Researcher: The target is a peptidyl-tRNA hydrolase of the archaeal type, from Polyangiales, and the binder is a nanobody of 113 residues. Residues are numbered sequentially along each chain, not by an antibody scheme.
Target sequence: MDASDGLDDAALWAAFTGKTLTHAQWTHRAHLRVAWLHLSRWSLDEAHLRMRAAIIRLNEVHGLEETPARGYFETLTRVWLVLVAAARRERACASSLAFLHAFPSLLDREAPLRFYTRERLMSAHARSVWVEPDRAPLPEP
Starting nanobody: DVQLQASGGGSVQAGGSLRLSCVASQNLSKVNSVGWYRQVPGSQRERVALIFLGFSFYAGSVEGRFTISRDNAKNSIYLQMNNLKPEDSAVYYCRARGKGEYWGQGTQVTVSS

In silico complex, binder last:
């Protein structure tokens, strides 16, 4: 059982925005659910801006050191937002948990590697700024 | 820009099978998703099957009976429909989505009791 699955959307949103979400609860499933919740409220660009700020702040609360090799990754975050946005266009869902149930392929943490080599995706440059995919184009959000 | 042509519809008795085909006028390498939708007159078009990120997804009403597949060498999308029921009667449309969204013209499926 994933540590975040006991939180409904309202509870997850409150914990994420209030910075009370624990490091153990900040799982891949929680990442996707929070992305879905942001995209339910804002455009892709605004969701990305808000998530960047919130993730960096949450990392600080969790004591995570931000370095060129650790912490918030700009390109990876955008990639996940694009994948969630594209999936949202393919099927409307009533909750973020229903969304994950409808799109289990997003639970594969390596899904971005369909579009990027690991070398490019995890580079210091891709951490700092948006970098285009080197394997295949991303889906339209 | 991309034209899709659907075929393979027809009449079949309940319990029967049909295989729908959809041929694209151009290479589908740039599309993000391909799928099959159906529509009964007076209703909204509903998604039946989808391939997205290499995984297949199905409407609950067809799960276990229908199979979507894709043949990139033939620029084709297929829907194998088994154990057909009268409620499966509809016009079936193939769809491809990438930068643009492209629809086939539809093929009629009629399932009699």
């Amino acid at each position: 059982m994933d540590a975040s699955d006991g939180l409904d959307d309202a509870a997850l949103w409150a914990a994420f925005t209030g910075k009370t979400l624990t490091h153990a609860q900040w799982t891949h499933r929680a990442h996707l659910r929070v992305a879905w919740l942001h995209l339910s409220r804002w455009s892709l660009d605004e969701a990305h801006l808000r998530m960047r700020a919130a993730i960096i702040r949450l990392n600080e609360v969790h004591g995570l050191e931000e370095t060129p090799a650790r912490g918030y990754f700009e390109t990876l975050t955008r990639v996940w937002l694009v994948l969630v946005a594209a999936a949202r266009r393919e099927r409307a869902c009533a909750s973020s948990l229903a969304f994950l149930h409808a799109f289990p392929s997003l639970l594969d943490r390596e899904a971005p590697l369909r579009f990027y080599t690991r070398e490019r995706l995890m580079s210091a440059h891709a951490r700092s700024v948006w970098v285009e995919p080197d394997r295949a184009p991303l889906p339209e959000p | 820009d991309v034209q899709l042509q659907a075929s393979g519809g027809g009449s079949v008795q309940a319990g029967g099978s049909l295989r729908l085909s959809c041929v694209a006028s151009q290479n589908l390498s740039k599309v993000n998703s391909v799928g099959w939708y159906r529509q009964v007159p007076g209703s909204q078009r509903e998604r039946v099957a989808l391939i997205f990120l290499g995984f297949s997804f199905y409407a609950g009403s067809v799960e276990g009976r229908f199979t979507i597949s894709r043949d990139n060498a033939k620029n084709s999308i297929y829907l194998q429909m088994n154990n057909l029921k009268p409620e499966d009667s509809a016009v079936y449309y193939c769809r491809a989505r990438g930068k643009g969204e492209y629809w086939g013209q539809g093929t009629q499926v009629t399932v009699s009791s």
How does the starting design sit?

Modeller: It is modelled with all three CDRs on the target, helped by one framework residue. CDR2 does most of the work. Its F52 lies against target residues A86, A87, E90 and F103, F57 covers A102, F103 and P104, and L53 and F55 reach toward S105, R114 and F115. The target's E90 is a hub: binder R95, in CDR3, forms a salt bridge with it, while S33 and R47 hydrogen-bond to it. In CDR1, N32 rests on P139, in a loop near the target's C-terminus.

Researcher: And how solid is all this?

Modeller: Structures and outcomes alike are computed: each answer describes a predicted shift in binding, and nobody has measured one. Each candidate is compared with the best design so far, and a change is kept only if it is predicted to improve on that.

Researcher: Start in CDR2, with F55 near the target's S105 and R114. Tell me if F55->S compromises binding.

Modeller: It doesn't; binding is predicted to strengthen, so S55 is carried forward. F55 packs against S105 and R114, whereas S55 only grazes P104 and S105. The gain therefore comes despite a smaller contact, and the contacts don't explain it. One possible reason is that a small, polar side chain is more at home beside S105 than a large greasy one.

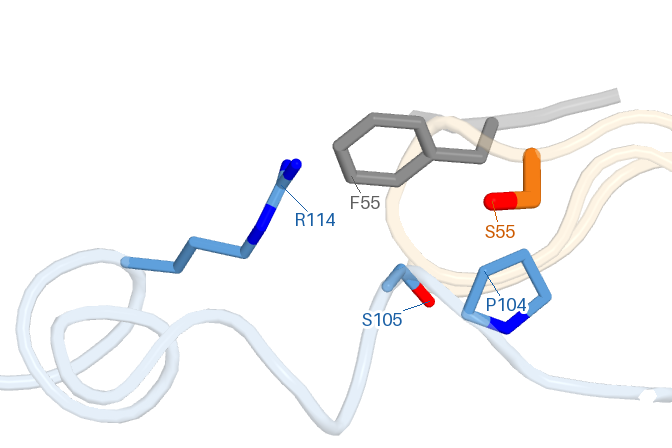
F55->S in CDR2, with target residues P104, S105 and R114. These views use one predicted model apiece and draw its polar contacts as dashes; a bond that most other predictions lack is treated as absent in the text.

Researcher: Next is F52, which lies against A86, A87, E90 and F103 on the target. Should I expect F52->L to boost binding?

Modeller: No, expect a steep decline, according to the predictions. F52 stays. With L52 the model no longer settles on a reliable placement, so there are no new contacts to read. Leucine is still hydrophobic, so the likely loss is the aromatic ring, which offers a broad, flat face to the alanines and F103.

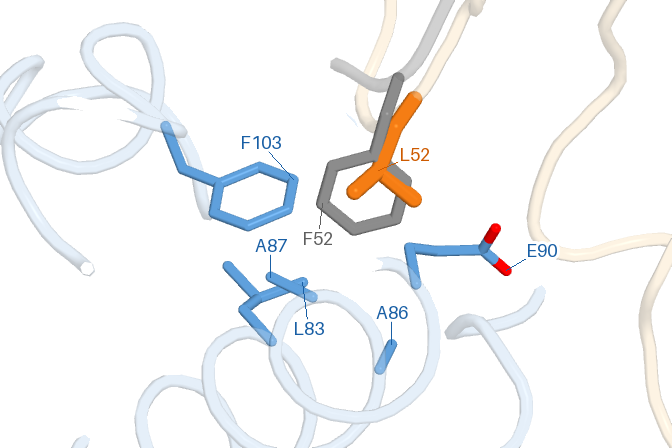
F52->L in CDR2, with target residues L83, A86, A87, E90 and F103.

Researcher: Its neighbor L53 packs on the target's F115, and its backbone hydrogen-bonds to S105. Does L53->K make this binder a weaker binder of the target?

Modeller: Yes, weaker by prediction, so L53 is retained. The pose becomes uncertain with K53. Lysine swaps a greasy side chain for a charged one, which probably suits F115 poorly, and the target's positively charged R114 is close by.

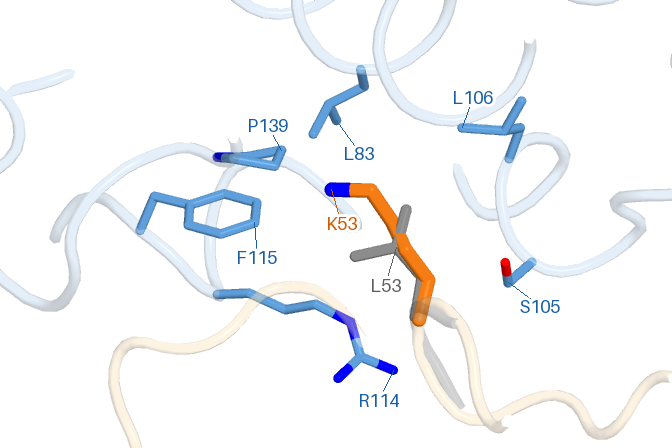
L53->K laid onto the earlier design's pose, with target residues L83, S105, L106, R114, F115 and P139.

Researcher: Back to F52. Tell me if F52->D compromises binding.

Modeller: Yes, it is predicted to be badly compromised, and F52 remains. The model finds no dependable pose for D52. Aspartate is small and negatively charged, so it gives up the ring's contact with A86, A87 and F103. It would also bring a negative charge toward E90, which is itself negative, and that probably adds to the harm.

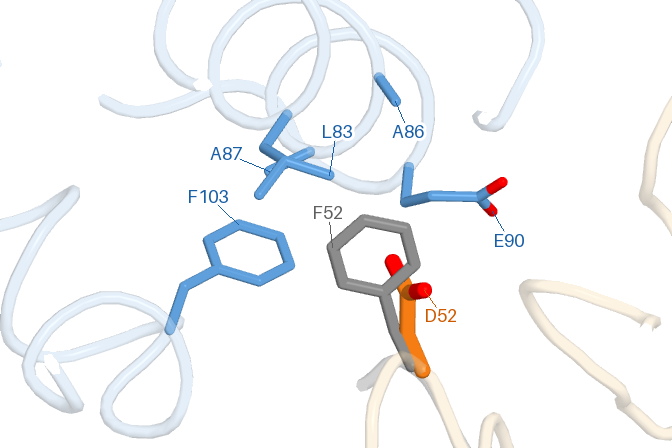
F52->D laid onto the earlier design's pose, with target residues L83, A86, A87, E90 and F103.

Researcher: S55 now makes only light contact with P104 and S105. Should I expect S55->I to boost binding?

Modeller: No, expect a large decline, on the model's reckoning. S55 stays. The placement of the I55 candidate can't be trusted, so its contacts are unknown. Isoleucine is bulkier and can't hydrogen-bond through its side chain. Phenylalanine, also large and greasy, is predicted to be weaker than serine here too, so the spot seems to prefer something small and polar.

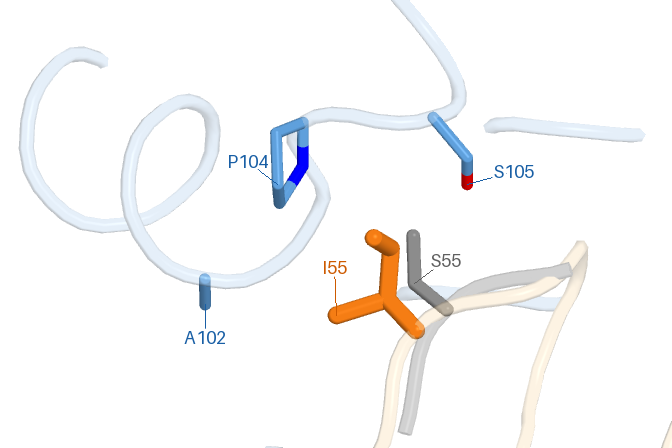
S55->I in CDR2, with target residues A102, P104 and S105.

Researcher: At L53, an aromatic residue might find more of F115. Does L53->Y make this binder a weaker binder of the target?

Modeller: Yes, weaker, the predictions say, and L53 is kept. Y53 leaves the model without a clear pose. Tyrosine has the aromatic character to meet F115, but it is larger than leucine and carries a hydroxyl. Either its size or its polarity may be the problem, and this result can't separate them.

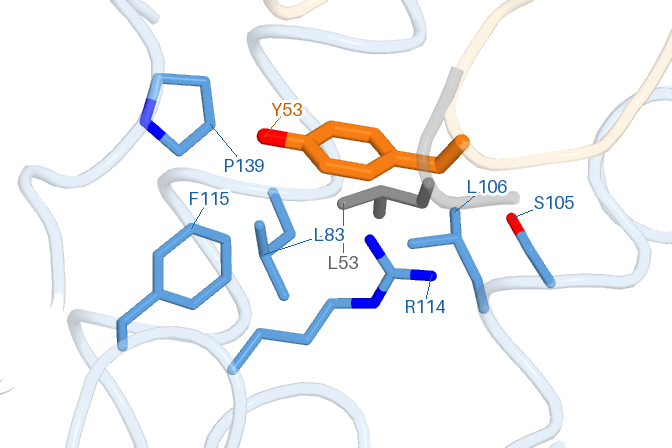
L53->Y in CDR2, with target residues L83, S105, L106, R114, F115 and P139.

Researcher: Serine is predicted to help at position 55. Tell me if F52->S compromises binding.

Modeller: Yes, severely, as far as the model can tell, so F52 holds its place. Again no trustworthy pose emerges. Serine is too small to replace the ring's packing on A86, A87 and F103, which is the likely reason. The same substitution gets opposite forecasts at two positions in one loop, because the surroundings differ.

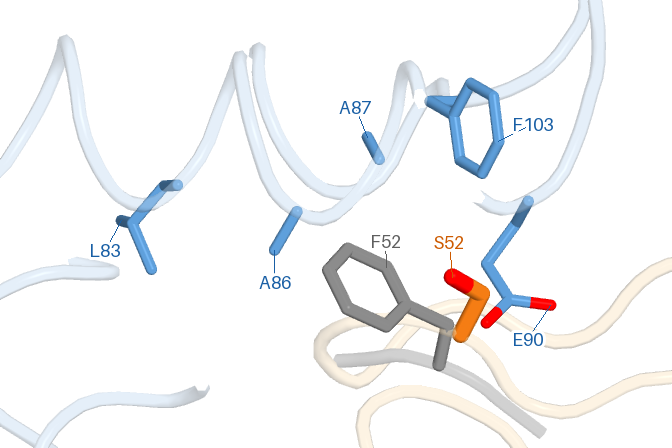
F52->S in CDR2, with target residues L83, A86, A87, E90 and F103.

Researcher: What about keeping the ring and adding a hydroxyl? Should I expect F52->Y to boost binding?

Modeller: No, expect essentially no change in predicted binding. With no clear gain, F52 stays in the best design so far. Y52 still packs on A86, A87 and F103, and its side chain gains a hydrogen bond to the backbone of L83, but its packing on E90 goes. The gain and the loss may roughly cancel. This pose is well defined, which supports the idea that an aromatic ring is what the site needs.

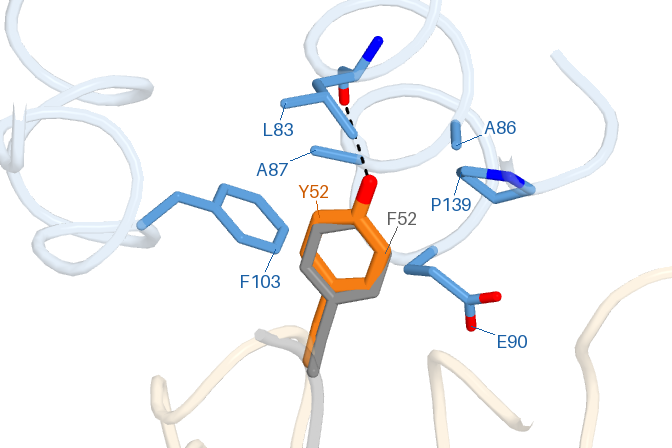
F52->Y in CDR2, with target residues L83, A86, A87, E90, F103 and P139.

Researcher: Over to CDR1, where N32 touches the target's F115 and P139. Does N32->Y make this binder a weaker binder of the target?

Modeller: No, a stronger one is predicted, so Y32 joins S55 in the best design so far. Y32 meets the same two residues, F115 and P139, as N32 does. An aromatic side chain probably suits that greasy pair better than a small polar amide. F52 also gains a hydrogen bond from its backbone to S105, while the binder's R70 comes near R114, a pairing of like charges that shouldn't help.

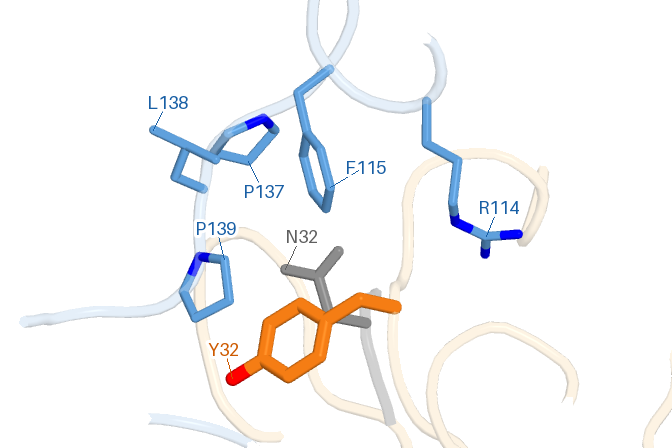
N32->Y in CDR1, with target residues R114, F115, P137, L138 and P139.

Researcher: With Y32 in place, the background is different. Tell me if F52->Y compromises binding now.

Modeller: Yes, binding is predicted to be compromised this time, and F52 stays. Y52 again adds a side-chain hydrogen bond to the backbone of L83 and again gives up the packing on E90. The backbone bond to S105 is present with either residue, so tyrosine brings no advantage there. The contact changes at position 52 resemble the earlier ones, so they don't explain why the forecast slips from level to worse.

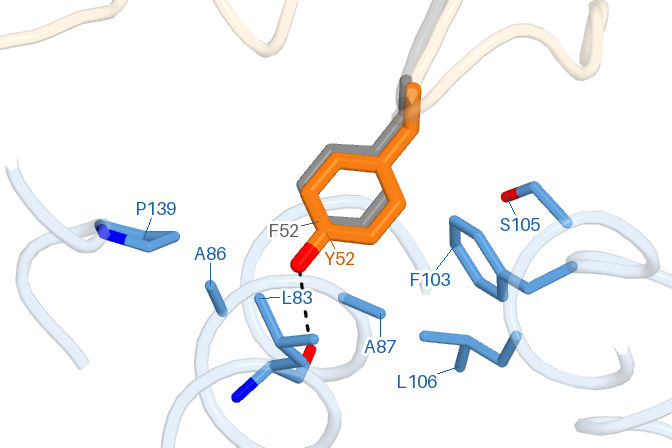
F52->Y in the Y32 background, with target residues L83, A86, A87, F103, S105, L106 and P139.

Researcher: L53 now packs on L83, R114 and F115. Should I expect L53->H to boost binding?

Modeller: No, expect a sharp decline, if the predictions hold. L53 is retained. The model can't place the H53 candidate with confidence. Histidine is more polar than leucine, a likely handicap beside L83 and F115. Lysine, tyrosine and histidine differ in size and charge, but all are more polar than leucine, and all are predicted to do worse.

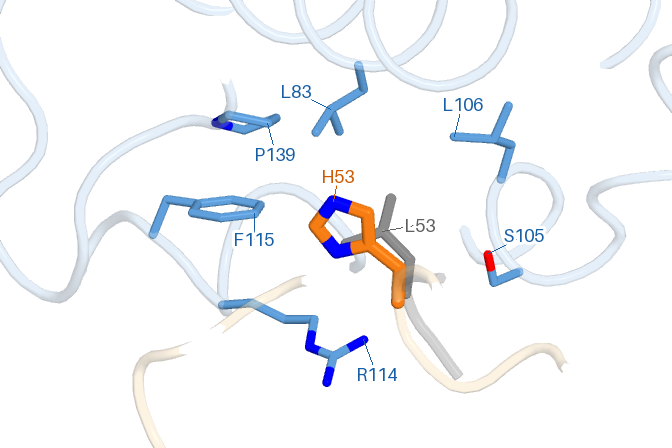
L53->H in CDR2, with target residues L83, S105, L106, R114, F115 and P139.

Researcher: Leucine at 52 deserves a second look in this background. Does F52->L make this binder a weaker binder of the target?

Modeller: Yes, much weaker by prediction, just as before Y32 was added. F52 remains, and L52 once more has no reliable pose. Greasiness alone doesn't seem to be enough at this position; the aromatic ring appears to matter.

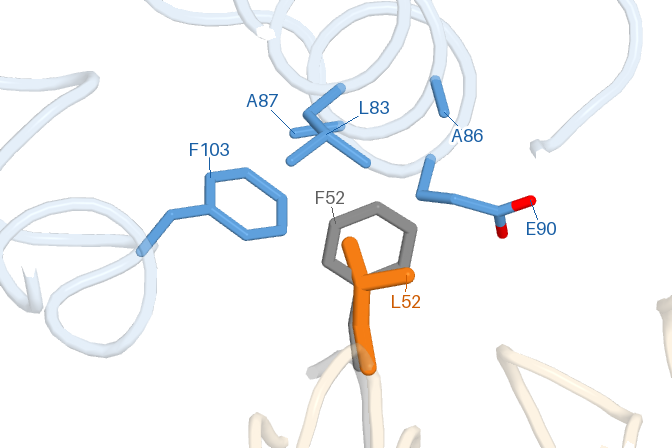
F52->L in the Y32 background, with target residues L83, A86, A87, E90 and F103.

Researcher: S33, in CDR1, now makes only slight contact with E90. Tell me if S33->L compromises binding.

Modeller: It doesn't; the model expects it to strengthen binding, and L33 is carried forward. L33 packs on E90 where S33 hardly reaches it. A larger side chain can cover more of the glutamate, which may be the benefit, although leucine can't answer its charge. Nearby, S55 now packs on F103 and F57 on R91, while F52 loses its contact with E90.

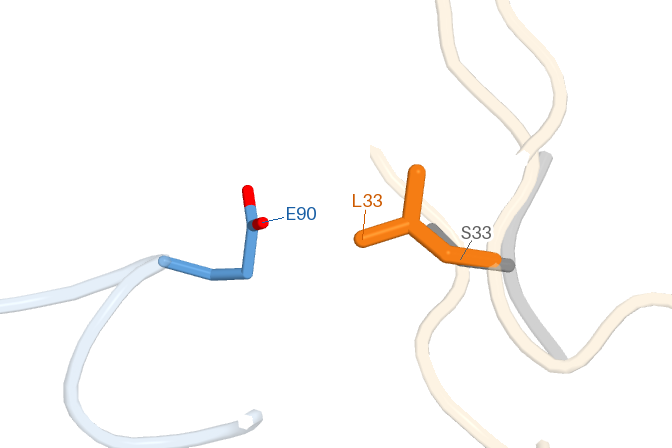
S33->L in CDR1, with target residue E90.

Researcher: R95 in CDR3 holds a salt bridge with E90. Should I expect R95->G to boost binding?

Modeller: No, expect a decline, the predictions suggest, so R95 stays. G95 has no side chain and makes no lasting contact with the target. R97 moves in to form its own salt bridge with E90, yet the forecast is still worse. That substitute apparently doesn't make up for losing R95.

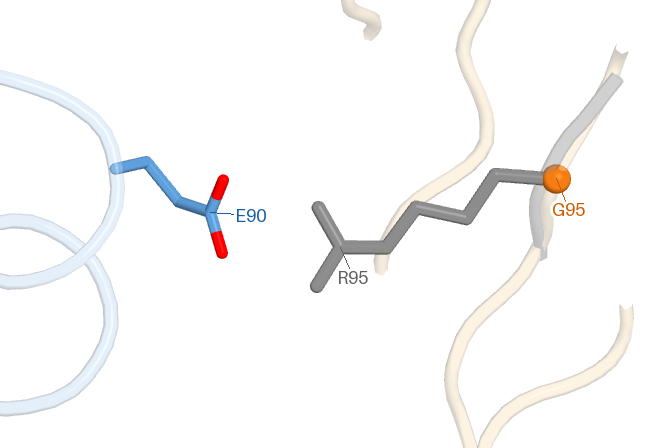
R95->G in CDR3, with target residue E90.

Researcher: F57 packs on the target's R91 and F103. Does F57->L make this binder a weaker binder of the target?

Modeller: No, it is predicted to be a stronger one, and L57 is kept. L57 holds the contacts with R91 and F103 and adds A102, while the backbone of neighboring Y58 gains a hydrogen bond to R91. The smaller greasy side chain probably fits this patch better. Leucine is favored here and disfavored at 52, so each position has to be judged separately.

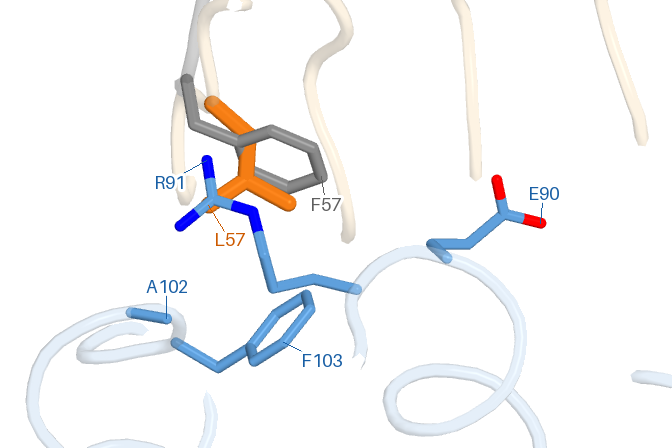
F57->L in CDR2, with target residues E90, R91, A102 and F103.

Researcher: G54 sits between L53 and S55, only brushing S105 and R114. Tell me if G54->S compromises binding.

Modeller: No, binding is predicted to stay intact, but it doesn't improve, so G54 stays. S54 makes only faint contact with S105. Next door, L53 loses its packing on L83 and its backbone hydrogen bond to S105. Those losses would suggest some harm, so the contacts don't account for the level result.

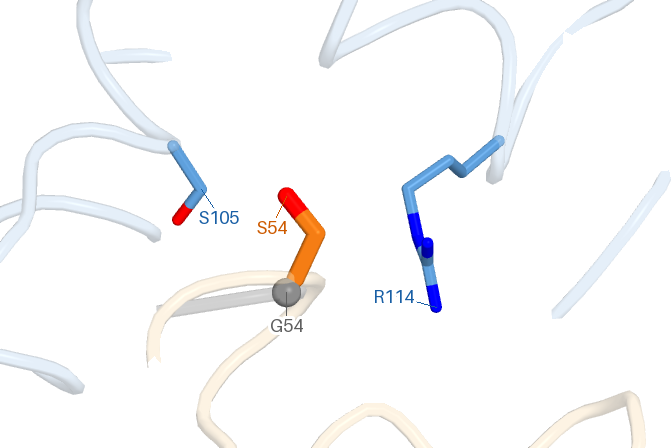
G54->S in CDR2, with target residues S105 and R114.

Researcher: Where does that leave the best design?

Modeller: It carries N32->Y/S33->L/F55->S/F57->L and is predicted to bind far better than the starting design, with a confidently modelled interface.
Final nanobody: DVQLQASGGGSVQAGGSLRLSCVASQNLSKVYLVGWYRQVPGSQRERVALIFLGSSLYAGSVEGRFTISRDNAKNSIYLQMNNLKPEDSAVYYCRARGKGEYWGQGTQVTVSS

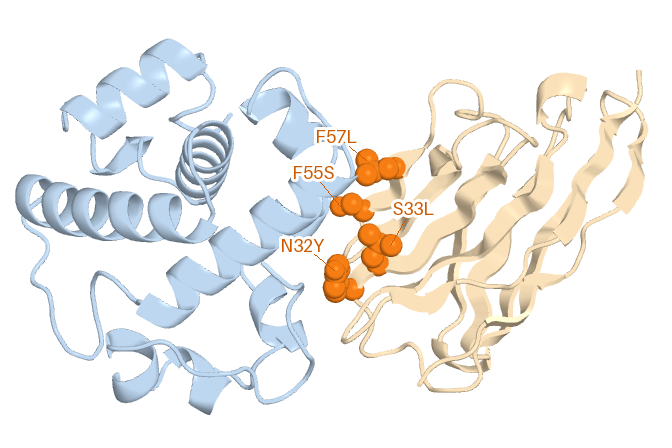
The whole final complex, with the target in pale blue, the binder in pale orange, and the side chains that differ from the start as orange spheres.

Researcher: So what does this target want from a binder?

Modeller: The predictions favor a CDR2 that is greasy where it meets greasy surface and small where it meets S105. Position 52 wants an aromatic ring against A86, A87 and F103: phenylalanine is the safest choice, tyrosine is level at best, and leucine, serine and aspartate are all forecast to fail badly. Position 53 favors leucine beside L83 and F115, and the more polar replacements tried there all do worse. Position 55 favors serine over phenylalanine or isoleucine, and position 57 favors leucine over phenylalanine.

Researcher: And outside CDR2?

Modeller: In CDR1, tyrosine at 32 suits F115 and P139, and leucine at 33 covers E90 better than serine does. E90 also calls for positive charge, so keep R95; only glycine is tried there, so other residues remain open. R47 and L50 contact E90 as well, and K30 and K99 reach the loop from R135 to P137, but none of these four is varied, so their importance is inferred from contacts alone. What to avoid is charge or lost aromaticity at 52, polar side chains at 53 and greasy bulk at 55.